# Reshaping a nanobody against a helicase domain

Our target was a helicase C-terminal domain-containing protein from an unclassified Sphingobacterium, possibly just one domain of it. The binding site took in a helical stretch from V50 to R59, a short strand from C64 to A66 with its flanking loops, a second helix bearing K75, I79 and K82, and the loop residue V88.

Target sequence: MNLETTAKKGQIEESVLYVDKNDKKTLRRYLLDNRIAQQVIVFTRTVHAVERIATDLDRNGISCSALYGDIAQQKREEIITKFRQKEVRVLIATDLLARGVDFPDLEAIINYEIPDSAELYTHRIGRTGRSEAEGKAFTFCDAEDNEKWIKLQLSLKRQIKIDDQHPYLLSWEKMRSSSQNNQRKGGSKSRKRR

Starting nanobody: QVQLVETGGGLVQAGGSLRLSCAASGSVSSIFMMGWFRQAPGKEREFVATIIWSGGSTYYADSVKGRFTISRDNGKNMVYLQMHSLKPEDTAIYYCAALEVPGSFSVKLIDYWGQGTQVTVSS

Computed backbone of the complex, before any changes:
Amino acid sequence: MNLETTAKKGQIEESVLYVDKNDKKTLRRYLLDNRIAQQVIVFTRTVHAVERIATDLDRNGISCSALYGDIAQQKREEIITKFRQKEVRVLIATDLLARGVDFPDLEAIINYEIPDSAELYTHRIGRTGRSEAEGKAFTFCDAEDNEKWIKLQLSLKRQIKIDDQHPYLLSWEKMRSSSQNNQRKGGSKSRKRR
Amino acid sequence: QVQLVETGGGLVQAGGSLRLSCAASGSVSSIFMMGWFRQAPGKEREFVATIIWSGGSTYYADSVKGRFTISRDNGKNMVYLQMHSLKPEDTAIYYCAALEVPGSFSVKLIDYWGQGTQVTVSS
């Protein structure tokens, strides 16, 4: 393999950021202020989360728009066009973007929660890294999702670099403590997968 | 597809009160946020207040906090701007605005505008 760095198209710097669930909002702002200068796509699980993130960004003067499955096709195309034209800094999405939707200059993506599958993870991070500049993929992992993250990395057959240089780093001790609490003393309550 | 009609503008003395109303019609089920902007002569259109349609969270420009209150009547698809302690600086055309999807409540991204209603505050 040529170690020459000239073949940069499609290169993505991936990282996982361990963070308490309640600090995710502040970590998102930190990244937008300090690590991401240009456009970013924030992926999140629910429309409710989209609304909360959009409201927070708007309150802080960060231009944003949303994309999710219930949006009519004409409106969806309008949103994508405005983002491609750089009229909006942050696009917040719950769905896979359609095949062929391409953002050549996209600097970064943020997975606000752990994706449900390695396939979804791969599709999401593939939205960046399409130009000469290196793309960035940030994934937030809280204590409740740590086992899901481990399983996802096993499915990817690789380990994603830990970013331990952010101010909201969740310690390994706190991760283990939360995991033990999540095992539920008494263990009788059964819950179906969401 | 959404039409916005403002009412309630007029002439009032400083210290007085007015209530603006905005009636939304058409495809109103698609609205995420509604609110108000204003434009004084020779100035750019500026944000005044907004309300998120579901949940009812409200936000205000610093210049109107404590004096203006935005509210809604979902049964009638109405948004209101109650203005108290009016100042000559509040003189402007007030525009109702609506945004269809979560995002920035900003002039560039607003999906629907009303025609505007004049508010004039005399000293």

Residues were numbered sequentially along each chain, not by an antibody scheme. All structures and effects here came from a prediction model, and real binding may differ.

At the start, the nanobody's CDR1 and CDR2 loops lay against the first helix, while CDR3 ran along the strand and reached the second helix. Each mutant was built on the best design so far, the incumbent, and compared with it.

## 1. Position 103

We began in CDR3 with G to I at position 103, and predicted affinity decreased sharply. The glycine had only grazed the target's A54, D58, C64 and S65, and with isoleucine the model could not place the nanobody reliably. Its neighbours, P102 and S104, both made backbone hydrogen bonds to the target strand, so a branched side chain may have crowded that pairing or distorted the loop.

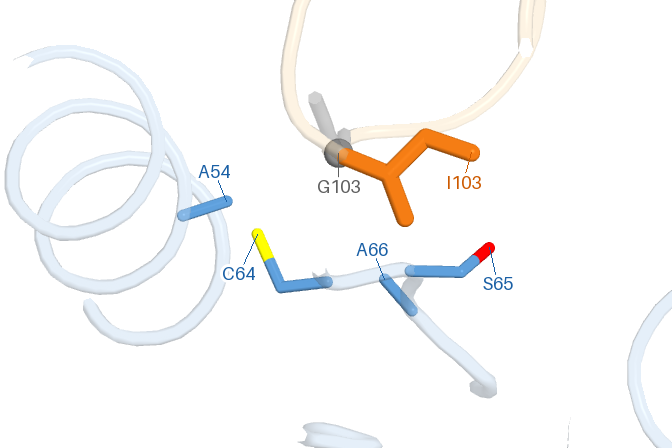
G to I at position 103, laid onto the earlier pose near target A54, C64, S65 and A66, with the old side chain gray, the new one orange and target residues blue. Each close-up shows one of several predicted models, with close polar atoms joined by dashes; the discussion ignores those that don't recur across predictions.

## 2. Positions 32 and 103

Next came F to H at position 32, in CDR1, with G to V at position 103. This mutant was far inferior by the score, and its pose was uncertain. The nanobody's F32 had rested against the target's E51, and histidine offered a smaller, more polar ring. Valine, like isoleucine, branches close to the backbone. Either mutation could have been responsible.

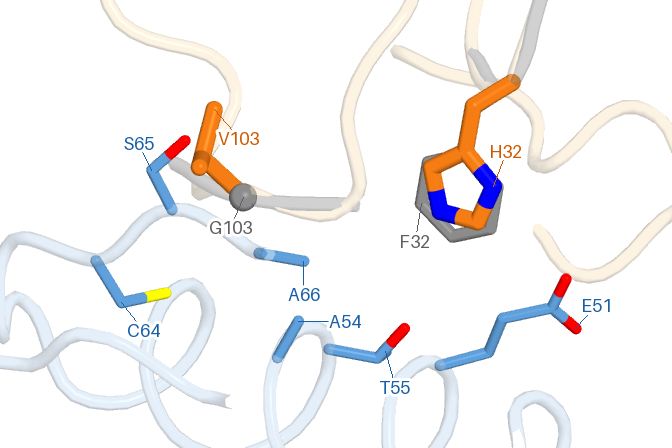
G to V at position 103 and F to H at position 32, overlaid on the earlier pose beside target E51, A54, T55 and C64 to A66.

## 3. Positions 105 and 109

Two CDR3 mutations, F to L at position 105 and L to P at position 109, brought a steep decrease in predicted affinity. The backbone of F105 had hydrogen-bonded to the target's D58, and L109 had leaned on the target's V88. No dependable pose emerged. Proline might have bent the loop, or the lost ring might have supported its shape.

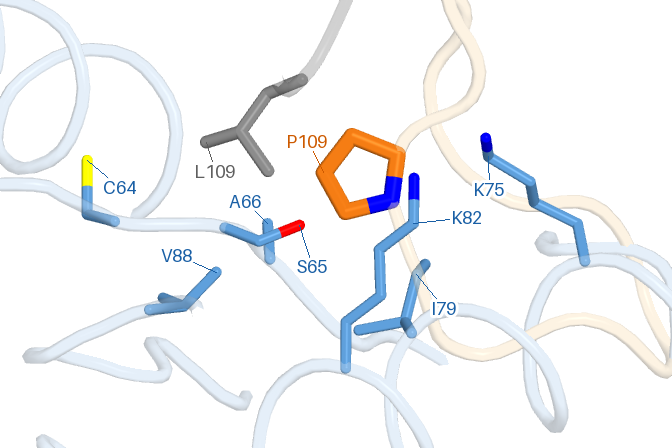
L to P at position 109, superimposed on the earlier pose near target I79, K82 and V88.

## 4. Positions 32 and 104

With F to W at position 32 and S to N at position 104, the design was again much inferior by the score. Both residues grew, one where the nanobody met the target's E51 and the other where it hydrogen-bonded to the backbone of C64. Crowding was plausible, but without a trustworthy pose we could not locate the trouble.

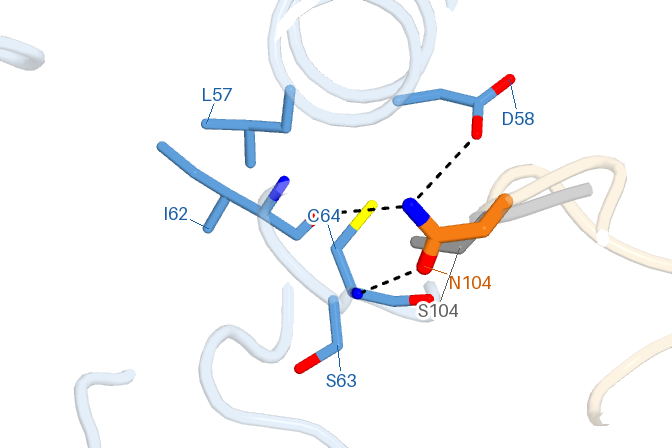
S to N at position 104, with target D58, I62, S63 and C64.

## 5. Positions 103 and 105

This mutant combined G to R at position 103 with F to R at position 105. Predicted affinity decreased greatly, and the model settled on no convincing arrangement. Two long, positive side chains had entered the segment that followed the target strand, and the nearby acidic D58 evidently could not compensate. The starting design was still the incumbent.

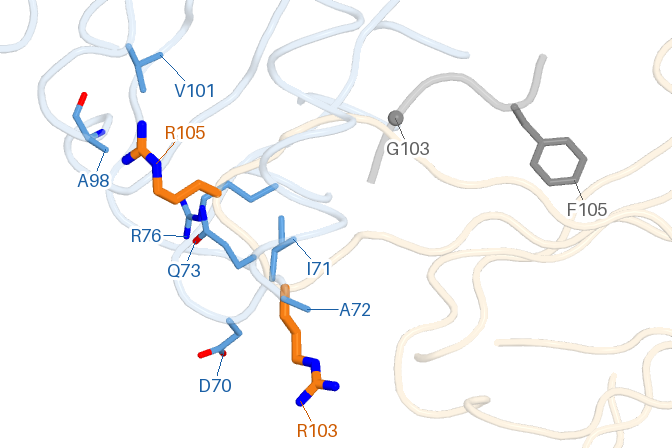
G to R at position 103 and F to R at position 105, laid onto the earlier pose, with target residues including I71, Q73 and R76.

## 6. Positions 33 and 54

We then had M to A at position 33, in CDR1, and S to H at position 54, in CDR2. Predicted affinity increased. The old residues had merely brushed the target, M33 at D58 and S54 at E51, and neither replacement made a consistent contact. The contacts therefore left the gain unexplained. Both mutations were carried forward.

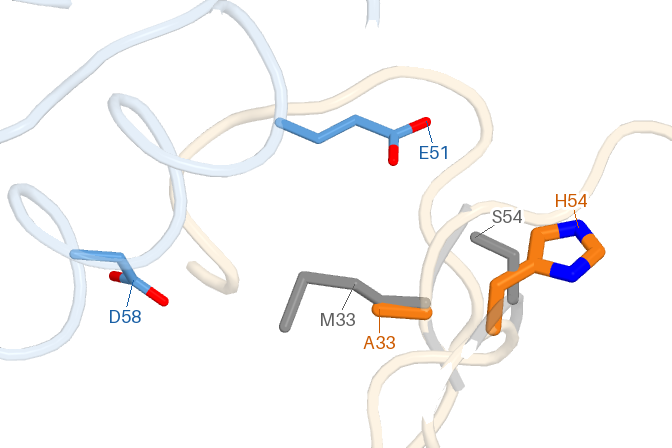
M to A at position 33 and S to H at position 54, with target E51 and D58.

## 7. Positions 59 and 103

Y to R at position 59, in CDR2, together with G to K at position 103, proved inferior by the score. The nanobody's tyrosine had lain against the target's R59 and hydrogen-bonded to its backbone. Arginine gave up that bond, though it formed a salt bridge with the target's D58. The new lysine touched the target's S65 but came near its K75, where repulsion may have offset any benefit.

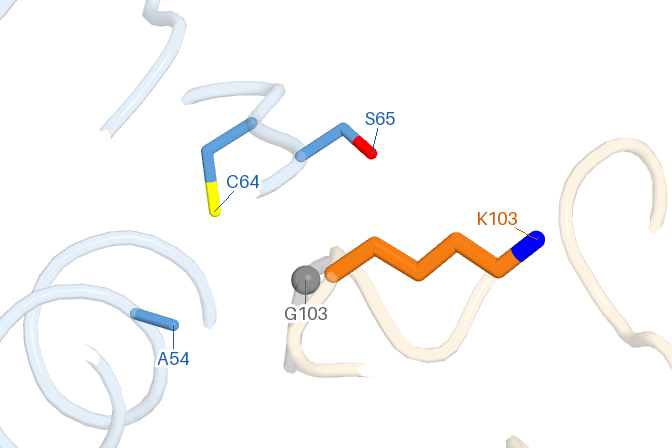
G to K at position 103, beside target A54, C64 and S65.

## 8. Position 104

A single mutation, S to A at position 104, decreased predicted affinity. In the incumbent, the serine side chain had hydrogen-bonded to the target backbone at I62 and C64. Alanine kept the main-chain pairing with C64 and packed against S63, but had no hydroxyl to offer. That suggested a small, well-placed polar group was worth more here than a nonpolar contact.

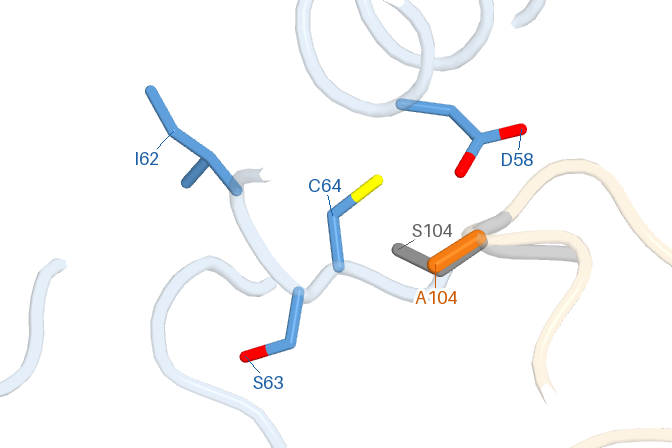
S to A at position 104, among target D58, I62, S63 and C64.

## 9. Positions 59 and 109

For Y to E at position 59 with L to F at position 109, the decrease in predicted affinity was large. Glutamate formed a salt bridge with the target's R59, but lost the tyrosine's hydrogen bond and sat close to the negative D58. With opposite charges side by side on this helix, attracting one risked repelling the other.

Phenylalanine extended the contact with the target's V88 to S63 and E87, while the nanobody's K108 lost its backbone hydrogen bond to the target's K82. The larger ring may have displaced the loop, though the two mutations could not be judged separately.

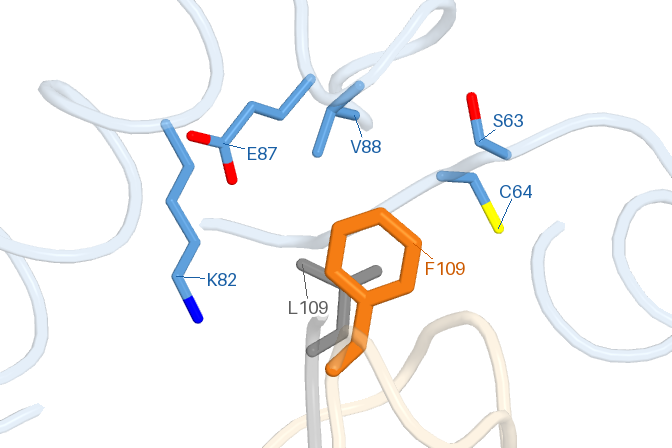
L to F at position 109, near target S63, K82, E87 and V88.

## 10. Positions 52 and 108

The next mutant carried I to Y at position 52, in CDR2, and K to P at position 108, in CDR3. It was superior by the score. Isoleucine had scarcely reached the target's T55, whereas tyrosine lay across T55, D58 and R59 and hydrogen-bonded to D58. The nanobody's F32 also gained packing against that helix, at A54 and T55.

Proline surrendered the lysine's contacts with the target's E87 but preserved the backbone bond to K82, and may have stiffened the loop. The credit belonged to the pair, and both entered the incumbent.

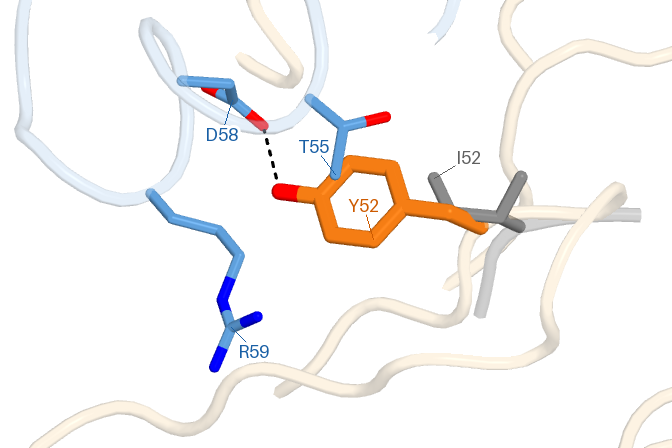
I to Y at position 52, with target T55, D58 and R59.

## 11. Position 106

S to T at position 106 left predicted affinity essentially unchanged. Neither residue held a lasting contact with the target, so the extra methyl group in CDR3 apparently had little to gain or disturb. Serine stayed.

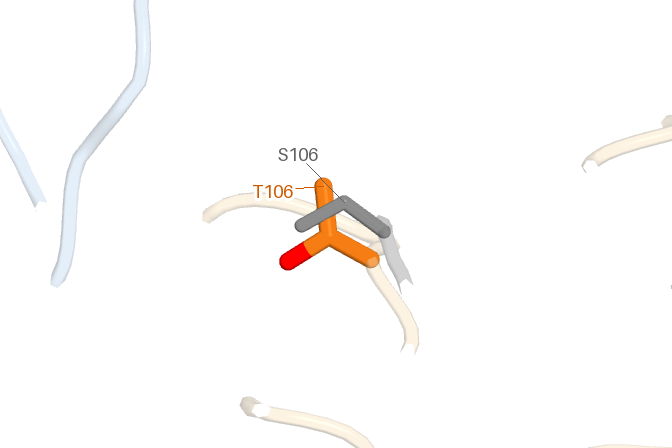
S to T at position 106, with no target residue close enough to draw.

## 12. Position 55

After G to D at position 55, in CDR2, predicted affinity increased. Neither glycine nor aspartate engaged the target steadily. The difference appeared next door, where the nanobody's H54 now packed against the target's R52 and hydrogen-bonded to T55 and the backbone of E51. Aspartate may have favored a loop shape that presented the histidine to the helix. This mutant became the incumbent.

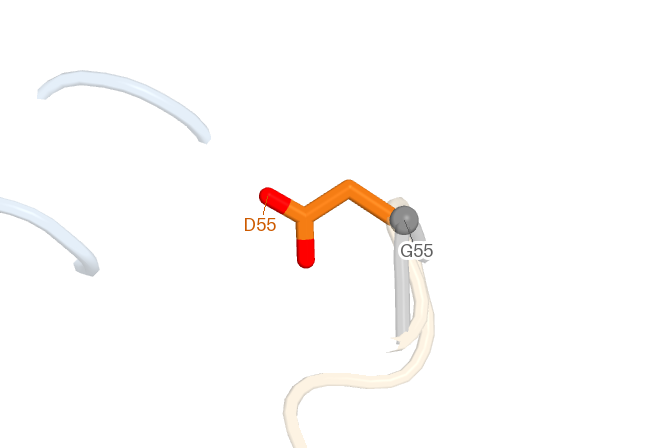
G to D at position 55, with no target residue near enough to show.

## 13. Position 54

H to S at position 54 restored the original residue, and the result was inferior by the score. Serine only skimmed the target's E51, losing the histidine's packing and hydrogen bonds. The nanobody's Y59 also lost its bond to the backbone of the target's R59. In this background, then, histidine contributed in its own right, probably through its reach and polar ring.

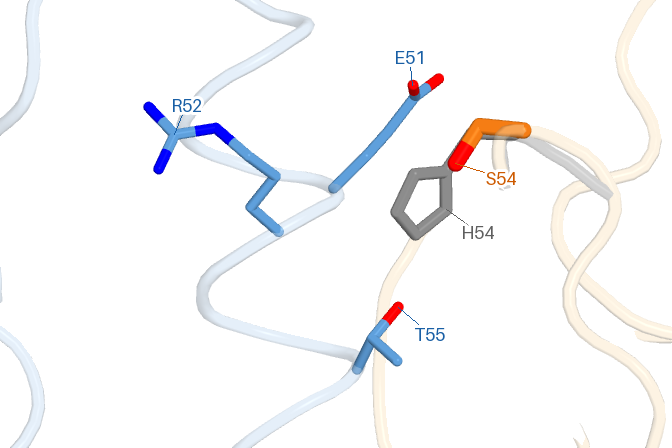
H to S at position 54, beside target E51, R52 and T55.

## 14. Positions 105 and 108

Combining F to H at position 105 with P to I at position 108 decreased predicted affinity heavily and left the pose unresolved. Both old residues had hydrogen-bonded through their backbones, F105 to the target's D58 and P108 to its K82. Their side chains may have helped shape CDR3, but the contacts could not tell us which mutation mattered.

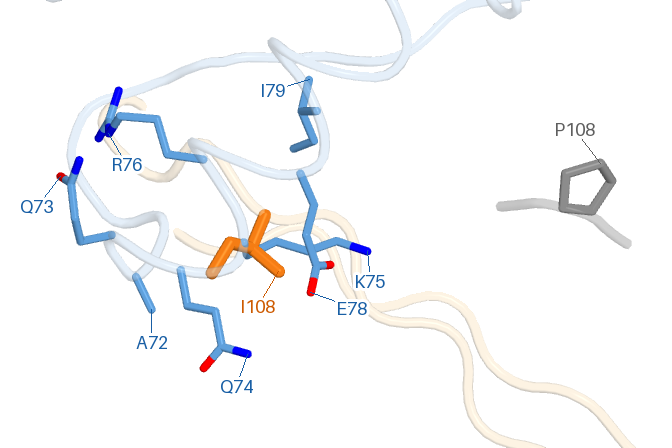
P to I at position 108, overlaid on the earlier pose, with target residues including Q74, K75, E78 and I79.

## 15. Positions 52 and 109

Y to N at position 52, paired with L to F at position 109, was inferior by the score, and by a wide margin. Asparagine hydrogen-bonded to the target's T55 but lost the tyrosine's broad packing and its bond to D58. The nanobody's F32 and H54 also shed contacts with that helix. Phenylalanine kept the leucine's contacts with the target's K82 and V88 and added E87, which did not rescue the pair.

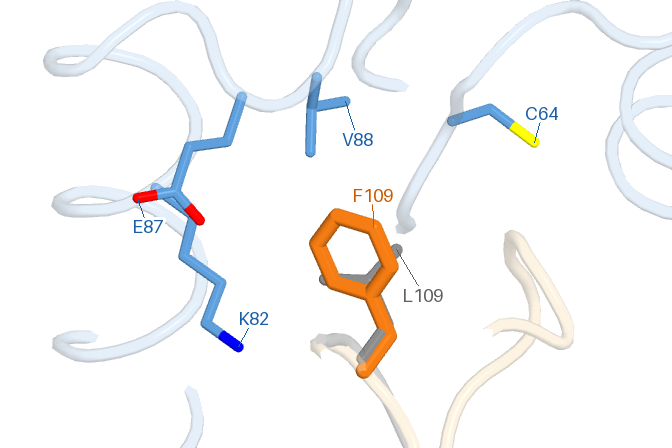
L to F at position 109, with target C64, K82, E87 and V88.

## 16. Position 52

Y to I at position 52, on its own, produced a large decrease in predicted affinity. Isoleucine again hardly reached the target's T55. As in the asparagine mutant, the nanobody's F32 lost the target's A54, and H54 lost R52 and its bond to the backbone of E51. Tyrosine thus seemed both to grip the helix and to hold its neighbours against it.

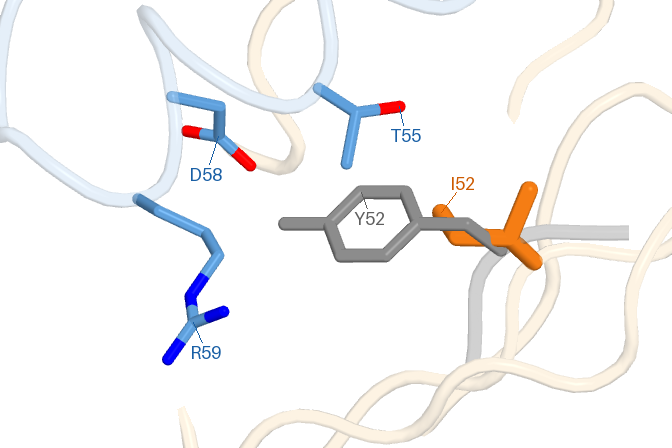
Y to I at position 52, near target T55, D58 and R59.

## The resulting design and what the target favored

The best design overall was mutant 12, far superior to the start by the score and with a confidently predicted interface. It carried M to A at position 33, I to Y at position 52, S to H at position 54, G to D at position 55 and K to P at position 108.

Final nanobody: QVQLVETGGGLVQAGGSLRLSCAASGSVSSIFAMGWFRQAPGKEREFVATIYWHDGSTYYADSVKGRFTISRDNGKNMVYLQMHSLKPEDTAIYYCAALEVPGSFSVPLIDYWGQGTQVTVSS

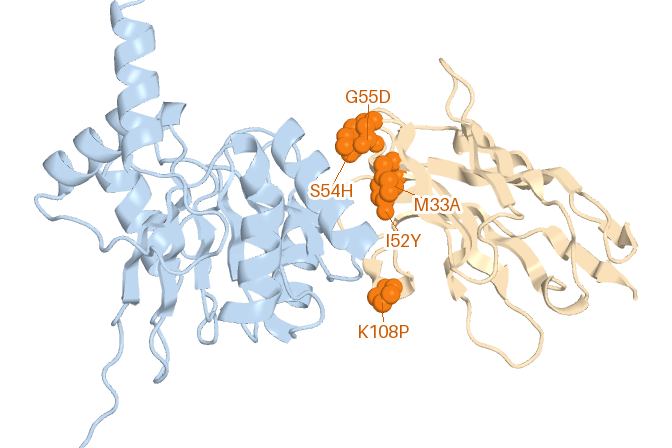
The whole final complex, with the target pale blue, the nanobody pale orange and side chains that differ from the start as orange spheres.

Along the target's first helix, the predictions favored rings that could both pack and hydrogen-bond. The nanobody's Y52 had the strongest evidence, followed by H54, apparently supported by D55. Its F32 and Y59 completed that face, although neither was mutated alone.

Along the strand, they favored close backbone pairing through the nanobody's P102 and S104, with the serine hydroxyl intact and glycine between them. Beside these, its V101 supplied nonpolar packing and F105 a backbone bond to the target's D58. Farther on, the nanobody's P108 held the target's K82 through its backbone, L109 packed against K82 and V88, and D111 formed a salt bridge with K75.

The clearest things to avoid were adding a side chain at nanobody position 103 and shortening the residues at 52 or 54. Charges at 59 and replacements at 105 or 109 also fared poorly, though always alongside another mutation. For this target, the predictions favored polar rings on the helix and a snug CDR3 backbone on the strand over extra bulk or new salt bridges.